# Interface replacements in a minibinder against a DUF695 domain-containing protein

The target was a DUF695 domain-containing protein from Bacteroidota.

Target sequence: MELRIELAPQLEIAEQRYPEILNLILEYTKFIDENGDEDGKEYENLIHKLHLLTNKELSKFNLWEYWEEEGAEVLAFRISLPDPLKSDQFSKEELTEVIRRLKTFEAGTAEGFKEHFKYYLADYYHQLLALNFKKYTYQLFNRQKDKKGNYFEYSVEEISEKISPGH

Starting binder sequence: PFKKYTLEEYLERAQKKLAEHLDILKNEGEGMMRVAVIRLKLKIEHIQSEIAETIEKIKAEAAQ

Here is the predicted structure of the unmutated complex.
Amino acid sequence: MELRIELAPQLEIAEQRYPEILNLILEYTKFIDENGDEDGKEYENLIHKLHLLTNKELSKFNLWEYWEEEGAEVLAFRISLPDPLKSDQFSKEELTEVIRRLKTFEAGTAEGFKEHFKYYLADYYHQLLALNFKKYTYQLFNRQKDKKGNYFEYSVEEISEKISPGH
Amino acid sequence: PFKKYTLEEYLERAQKKLAEHLDILKNEGEGMMRVAVIRLKLKIEHIQSEIAETIEKIKAEAAQ
């Protein structure tokens, strides 16, 4: 199922922004490798430039994590992708599709921008659900344990019902 | 703020972070959703690549 534009991750915008954002991040990382940034001025300059390119509030991004955990490409993708929005009239069918995408990672076999970053779309969908559904919790997507200690997953329908009961 | 780190300091930080992520995978991996496990493994691979690059830079400096 295709999602309406108000719900879908705006990957065309992300792909258009990505090269410049990656370059700014890599220039900053080279600067701190060579010089440090003890007063934080170059970090503030980077954040300002990234805000101008994306109109995003970047307080949720942490370059410490970029350095140590995911690399500059993933950070650039996260910054390039427009944030999800709260949307009126979020239907059961739309909720079910977002949950399905979180569980299955629909992926083509082709190379490309979407394929390269597909696993990082999960953050977008979790944020989308958190904005729109008060009963949403990330824990619904973790494996559950039965009384014998065996792991199982809630189904798409079970998660949908827990997030939006009676729909 | 970020100070300028030596290559040995970067290596030590990367090795510590690797150990932390390996421990999370070992102790929590069976209960995590599938994408979280995949992304944790990708973090581990990235940090291993950073360690390998840092070791090569240290060797290159020692050869000067």

All structures and binding outcomes described here were computed rather than measured.

## The acidic patch and the turn between the binder's helices

The first mutant, A36->V + K43->R, was predicted to worsen binding relative to the starting design. In the binder's second helix, K43 had formed a salt bridge with target E69, whereas arginine paired with target E70. V36 only grazed target Y138. Binder K17 also lost its packing against target E68, so a disturbance along these glutamates may have contributed. The starting sequence remained the working design.

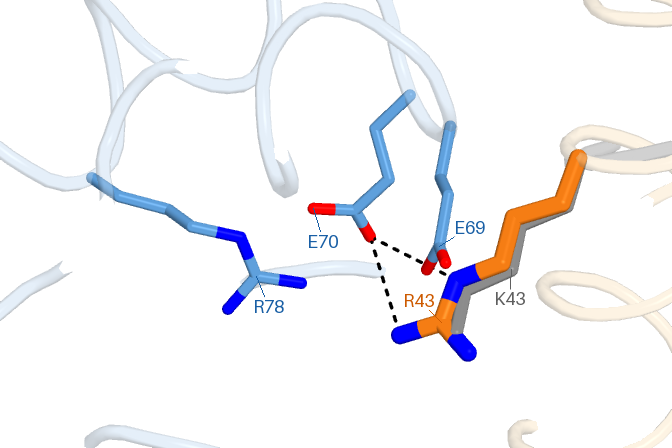
K43->R beside target E69, E70 and R78, with the old side chain in gray, the new one in orange and target residues in blue. In every panel, a dashed line is a polar contact in that particular model; the description keeps to bonds found in a majority of the models.

Carrying G31->Y + V35->L, the binder was expected to bind more weakly than the working design. G31, at the end of the first helix, had shared a backbone hydrogen bond with target R143. Tyrosine instead lay against target L102, F105, H126, F141 and N142, while L35 kept the valine's contacts with target F105 and Y119. The binder shifted, and its F2 lost backbone bonds to target D37 and E38. Accommodating the ring may therefore have cost contacts elsewhere.

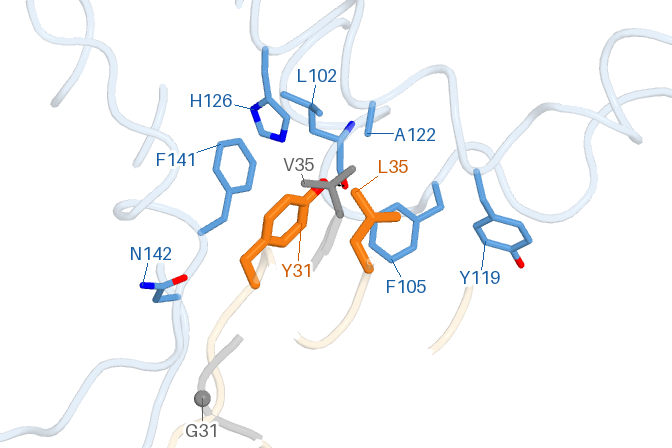
G31->Y + V35->L near target L102, F105, Y119, H126 and F141, with the old binder laid onto the new pose.

It seemed that R13->N + K43->Y left predicted affinity lower. The short, neutral asparagine gave up the salt bridge between the binder's first helix and target E68. Y43 exchanged the lysine's bridge for hydrogen bonds to the backbone of target E68 and E69, and binder H46 and I47 lost packing on the same acidic stretch. Either replacement could have been responsible.

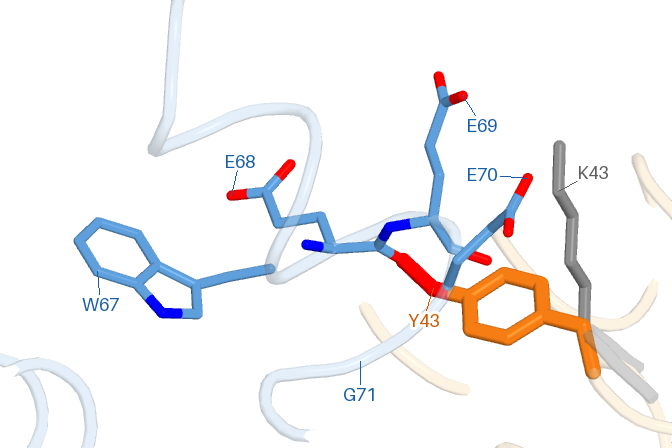
K43->Y beside target residues W67 to G71.

Our calculations indicated that R13->Y + L42->F disfavored complex formation. Y13 rested against target E68 but could not pair with its charge, and binder Y10 lost its hydrogen bond to target D33. In the second helix, F42 met target Y119 more fully than leucine had, apparently without offsetting these losses.

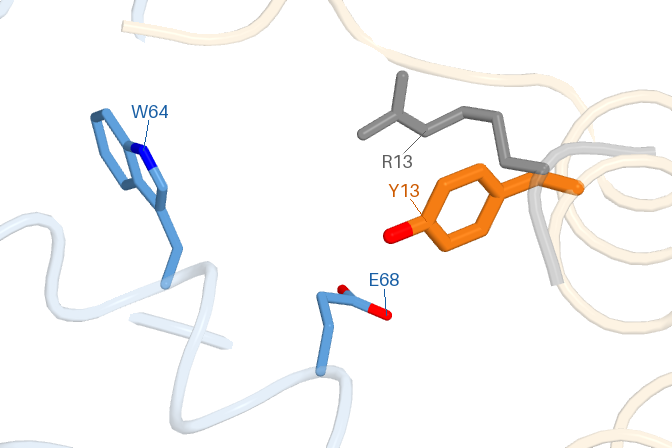
R13->Y near target W64 and E68.

Modelled binding after G31->M + L42->R was on par with that of the working design, which was retained. M31 preserved the backbone bond to target R143 and reached target Y151, while R42 lay against target Y119. These gains may have been balanced by losses, including the salt bridge from binder R39 to target E70.

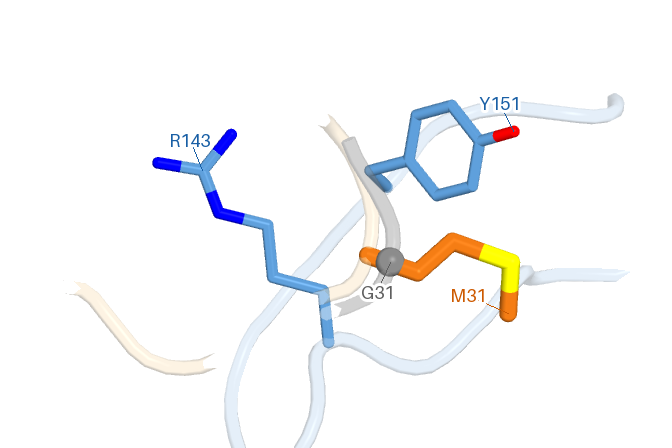
G31->M beside target R143 and Y151.

In simulations of the complex, the K4->A + G31->I mutant bound far less favorably than the working design. It could not be placed reliably on the target, so its contacts were unknown. Alanine removed the N-terminal lysine side chain that had touched target E34. Isoleucine, unlike the tolerated methionine, branches next to the backbone and may have fitted poorly beside target R143.

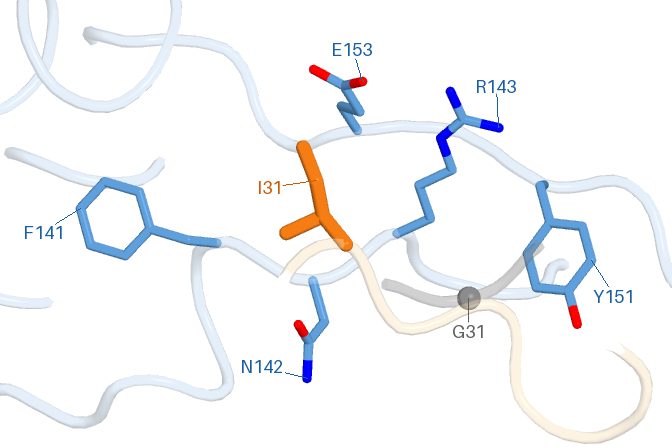
G31->I laid onto the earlier design's pose, near target F141, N142, R143 and Y151.

For Y5->R + E30->P, the predicted consequence was improved binding, and this mutant became the working design. In the N-terminal loop, Y5 had lacked a steady partner, whereas arginine formed a salt bridge with target E65. P30 kept the glutamate's packing against target Y151 and added a hydrogen bond from its backbone to target R143. Proline restricts backbone motion and may have steadied the end of the first helix, although the two contributions were not separated.

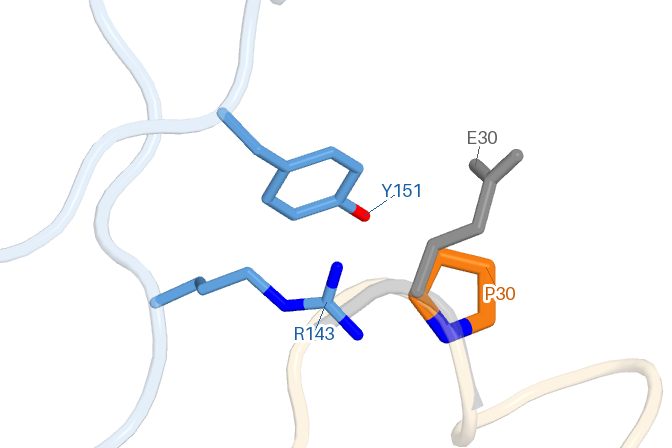
E30->P beside target R143 and Y151.

With A14->L + M33->Q, the binder was predicted to bind more strongly than the working design, and both replacements were carried forward. In the turn between the helices, M33 had rested against target H126 and F141. Glutamine kept the F141 contact and hydrogen-bonded to target H126, Y138 and N142, suggesting that this partly polar site suited an amide able to both donate and accept bonds. In the first helix, L14 lost the alanine's contact with target W67. Binder R5 also lost its bridge, while binder F2 regained a backbone bond to target E38.

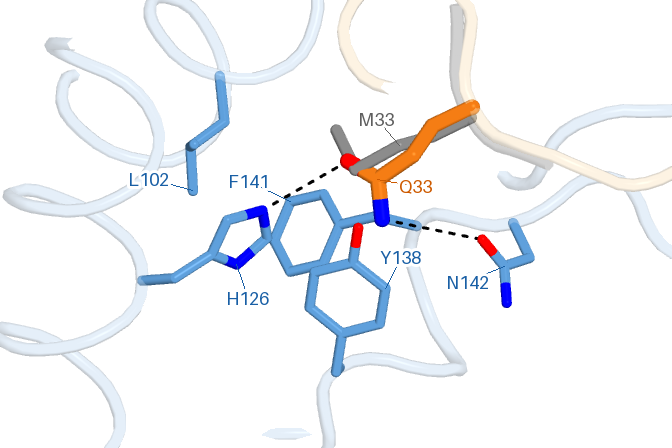
M33->Q among target H126, Y138, F141 and N142.

## The N-terminal loop and the glutamate-facing side chains

The models suggested that K17->R + K43->E left affinity lower. In the first helix, R17 bridged to target E65 and E69, whereas lysine had both packed against and paired with target E68 and E69. E43 placed a negative charge beside target E69 and E70, making repulsion a plausible cause.

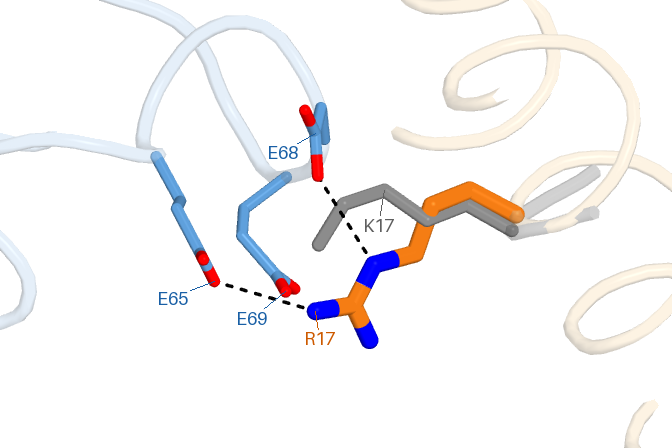
K17->R near target E65, E68 and E69.

By our calculations, K4->E + Q33->G disfavored association with the target. K4 had touched target E34 and N35 and bonded to the E34 backbone, but glutamate found no lasting partner in that acidic region. Glycine gave up the glutamine's hydrogen bonds to target H126, Y138 and N142. Binder F2 also lost its backbone bonds, so two separate anchors appeared to have loosened.

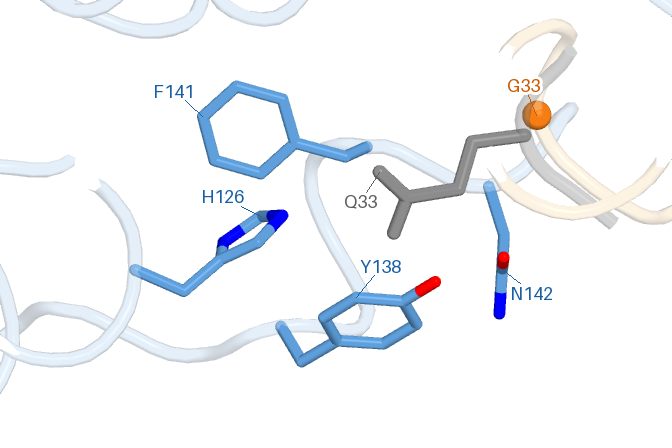
Q33->G among target H126, Y138, F141 and N142.

Computed binding after K4->F + R34->H was worse than that of the working design. Phenylalanine, whose side chain cannot donate a hydrogen bond, kept none of the lysine's contacts with target E34 and N35. At the start of the second helix, H34 only brushed target F105, against which arginine had packed. The backbone bonds from binder F2 to target D37 and E38 were again lost, suggesting that K4 helped to hold the loop in place.

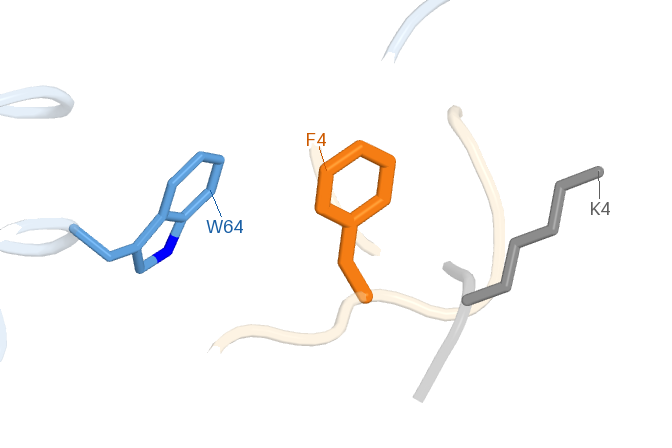
K4->F with target W64, the old binder laid onto the new pose.

The K3->R + K43->Y mutant bound far less favorably than the working design in the simulated complex. R3 touched target E38 much as lysine had. Y43 lay against target E69 and E70 without a salt bridge, and binder Y10, K17 and H21 each lost an interaction with target E68 or E69. The ring may have disturbed these neighbors, although the contacts did not fully explain so large a decline.

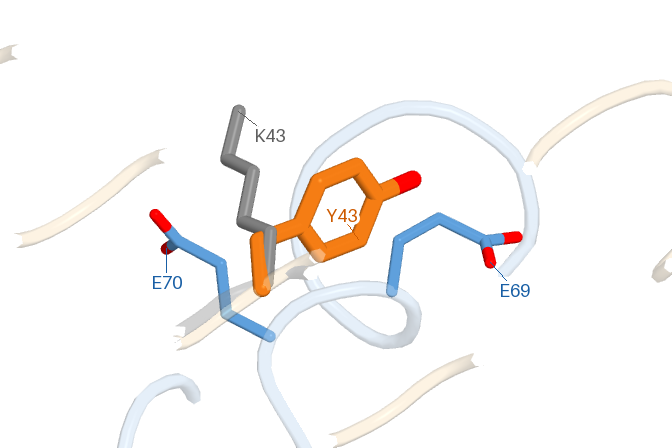
K43->Y beside target E69 and E70.

## The helical faces and their flanking contacts

With A36->S + L42->Y, binding was predicted to hold, and the working design was unchanged. The serine hydroxyl formed a hydrogen bond with target Y138, and Y42 settled against target Y119, where alanine and leucine had made only glancing contact. Binder Q33 lost its backbone bond to target N142, which may have cancelled the gains.

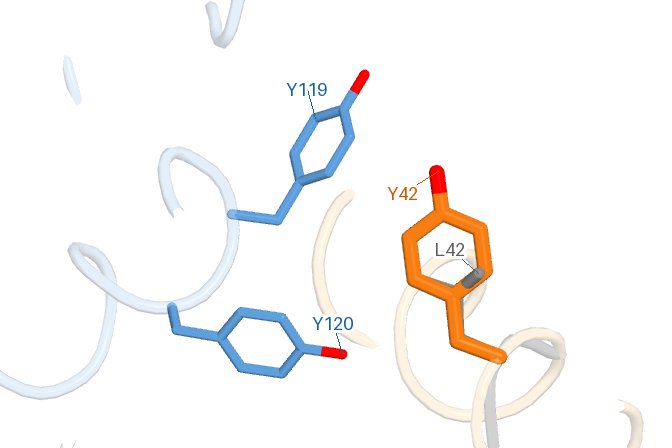
L42->Y beside target Y119 and Y120.

Carrying Y10->R + K17->R, the binder was expected to bind no differently from the working design, and neither replacement was kept. R10 exchanged the tyrosine's packing against target E68 for a salt bridge with target D33 and contact with target W67. R17 preserved the bridges to target E68 and E69. Its tolerance here pointed toward E43 as the likelier liability in the earlier mutant containing R17.

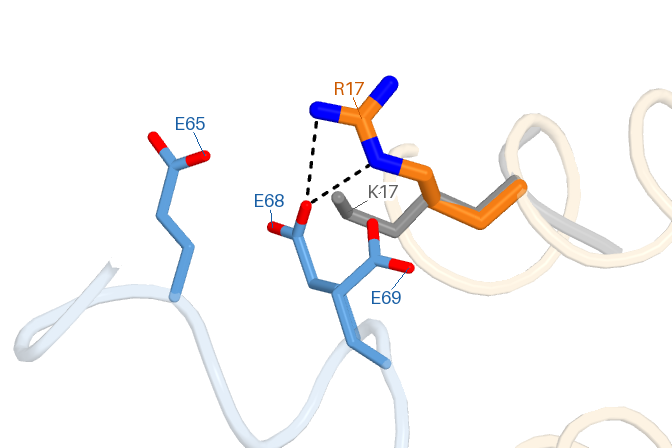
K17->R beside target E65, E68 and E69.

It appeared that F2->G + K43->V left modelled affinity lower. Glycine removed the ring that had packed against the hydrophobic target residues I32 and W64, keeping only the backbone bond to target D37. V43 set a branched, nonpolar group against target E69 and E70, and binder K17 lost its bridge to target E68. Both changes could have contributed.

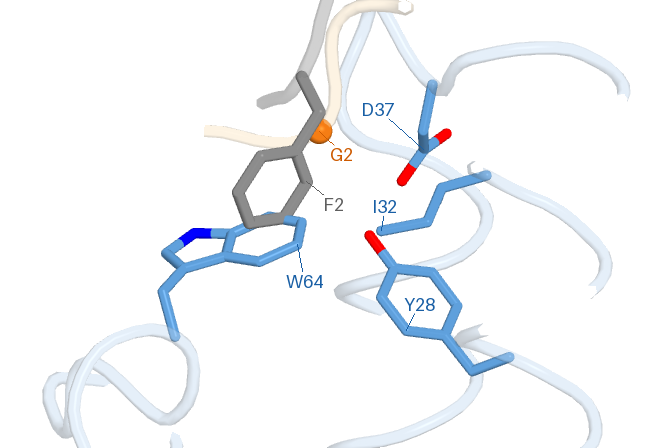
F2->G near target Y28, I32, D37 and W64.

Our calculations indicated that R39->Q + K43->A favored complex formation, and this mutant became the working design. In the second helix, R39 had paired with target D123 but also lay near the positive charge of target R78. Neutral glutamine hydrogen-bonded to target D123 and kept both the bond to the target Y119 backbone and the packing against target Y120, probably relieving repulsion. A43 scarcely reached target E69 and E70, so the lysine's salt bridge was dispensable in this combination. Alanine may have left room for neighboring contacts, but neither replacement was tested alone.

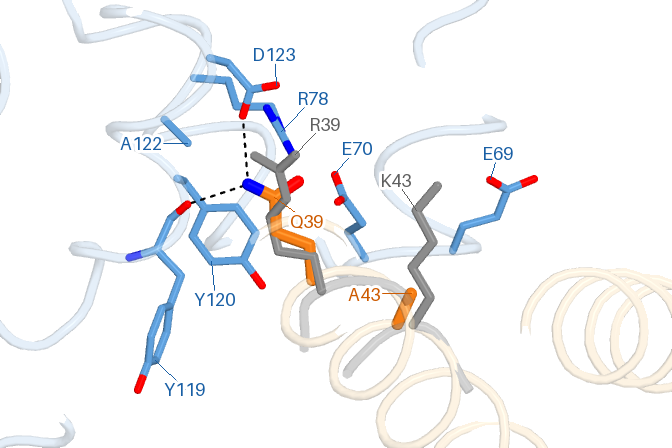
R39->Q + K43->A near target E69, E70, R78, Y119, Y120 and D123.

## The interface as a whole

The best design combined Y5->R + E30->P, A14->L + M33->Q and R39->Q + K43->A. It was predicted to bind far better than the starting design, and its interface was modelled with confidence.

Final binder sequence: PFKKRTLEEYLERLQKKLAEHLDILKNEGPGMQRVAVIQLKLAIEHIQSEIAETIEKIKAEAAQ

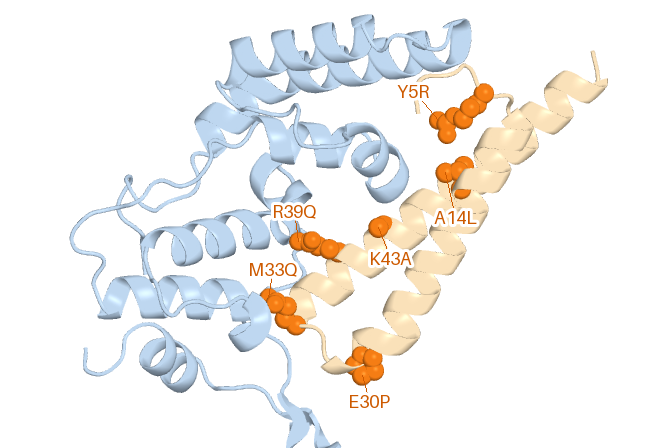
The final complex, with the target in pale blue, the binder in pale orange and side chains that differ from the start as orange spheres.

Because replacements came in pairs, preferences at single positions remained inferences. The predictions favored positive side chains facing target E68 and E69, supplied by binder R5, R13 and K17, with arginine also tolerated at position 17. In the binder's N-terminal loop, they favored an aromatic F2 against target W64 and a lysine at position 4 beside target E34 and N35.

Around the turn, the models favored backbone bonds from binder P30 and G31 to target R143, and an amide at position 33 for target H126, Y138 and N142. Along the second helix, the best design kept hydrophobic V35 and I38 against target Y119, with a neutral hydrogen-bonding residue at position 39 near target R78 and D123, and a small residue at position 43.

Larger side chains at binder position 42 brought no evident gain. The predictions argued against tyrosine or isoleucine at binder position 31, against arginine, tyrosine, glutamate or valine at position 43, and against giving up the ring of F2, the amide of Q33 or the positive side chains of K4 and R13.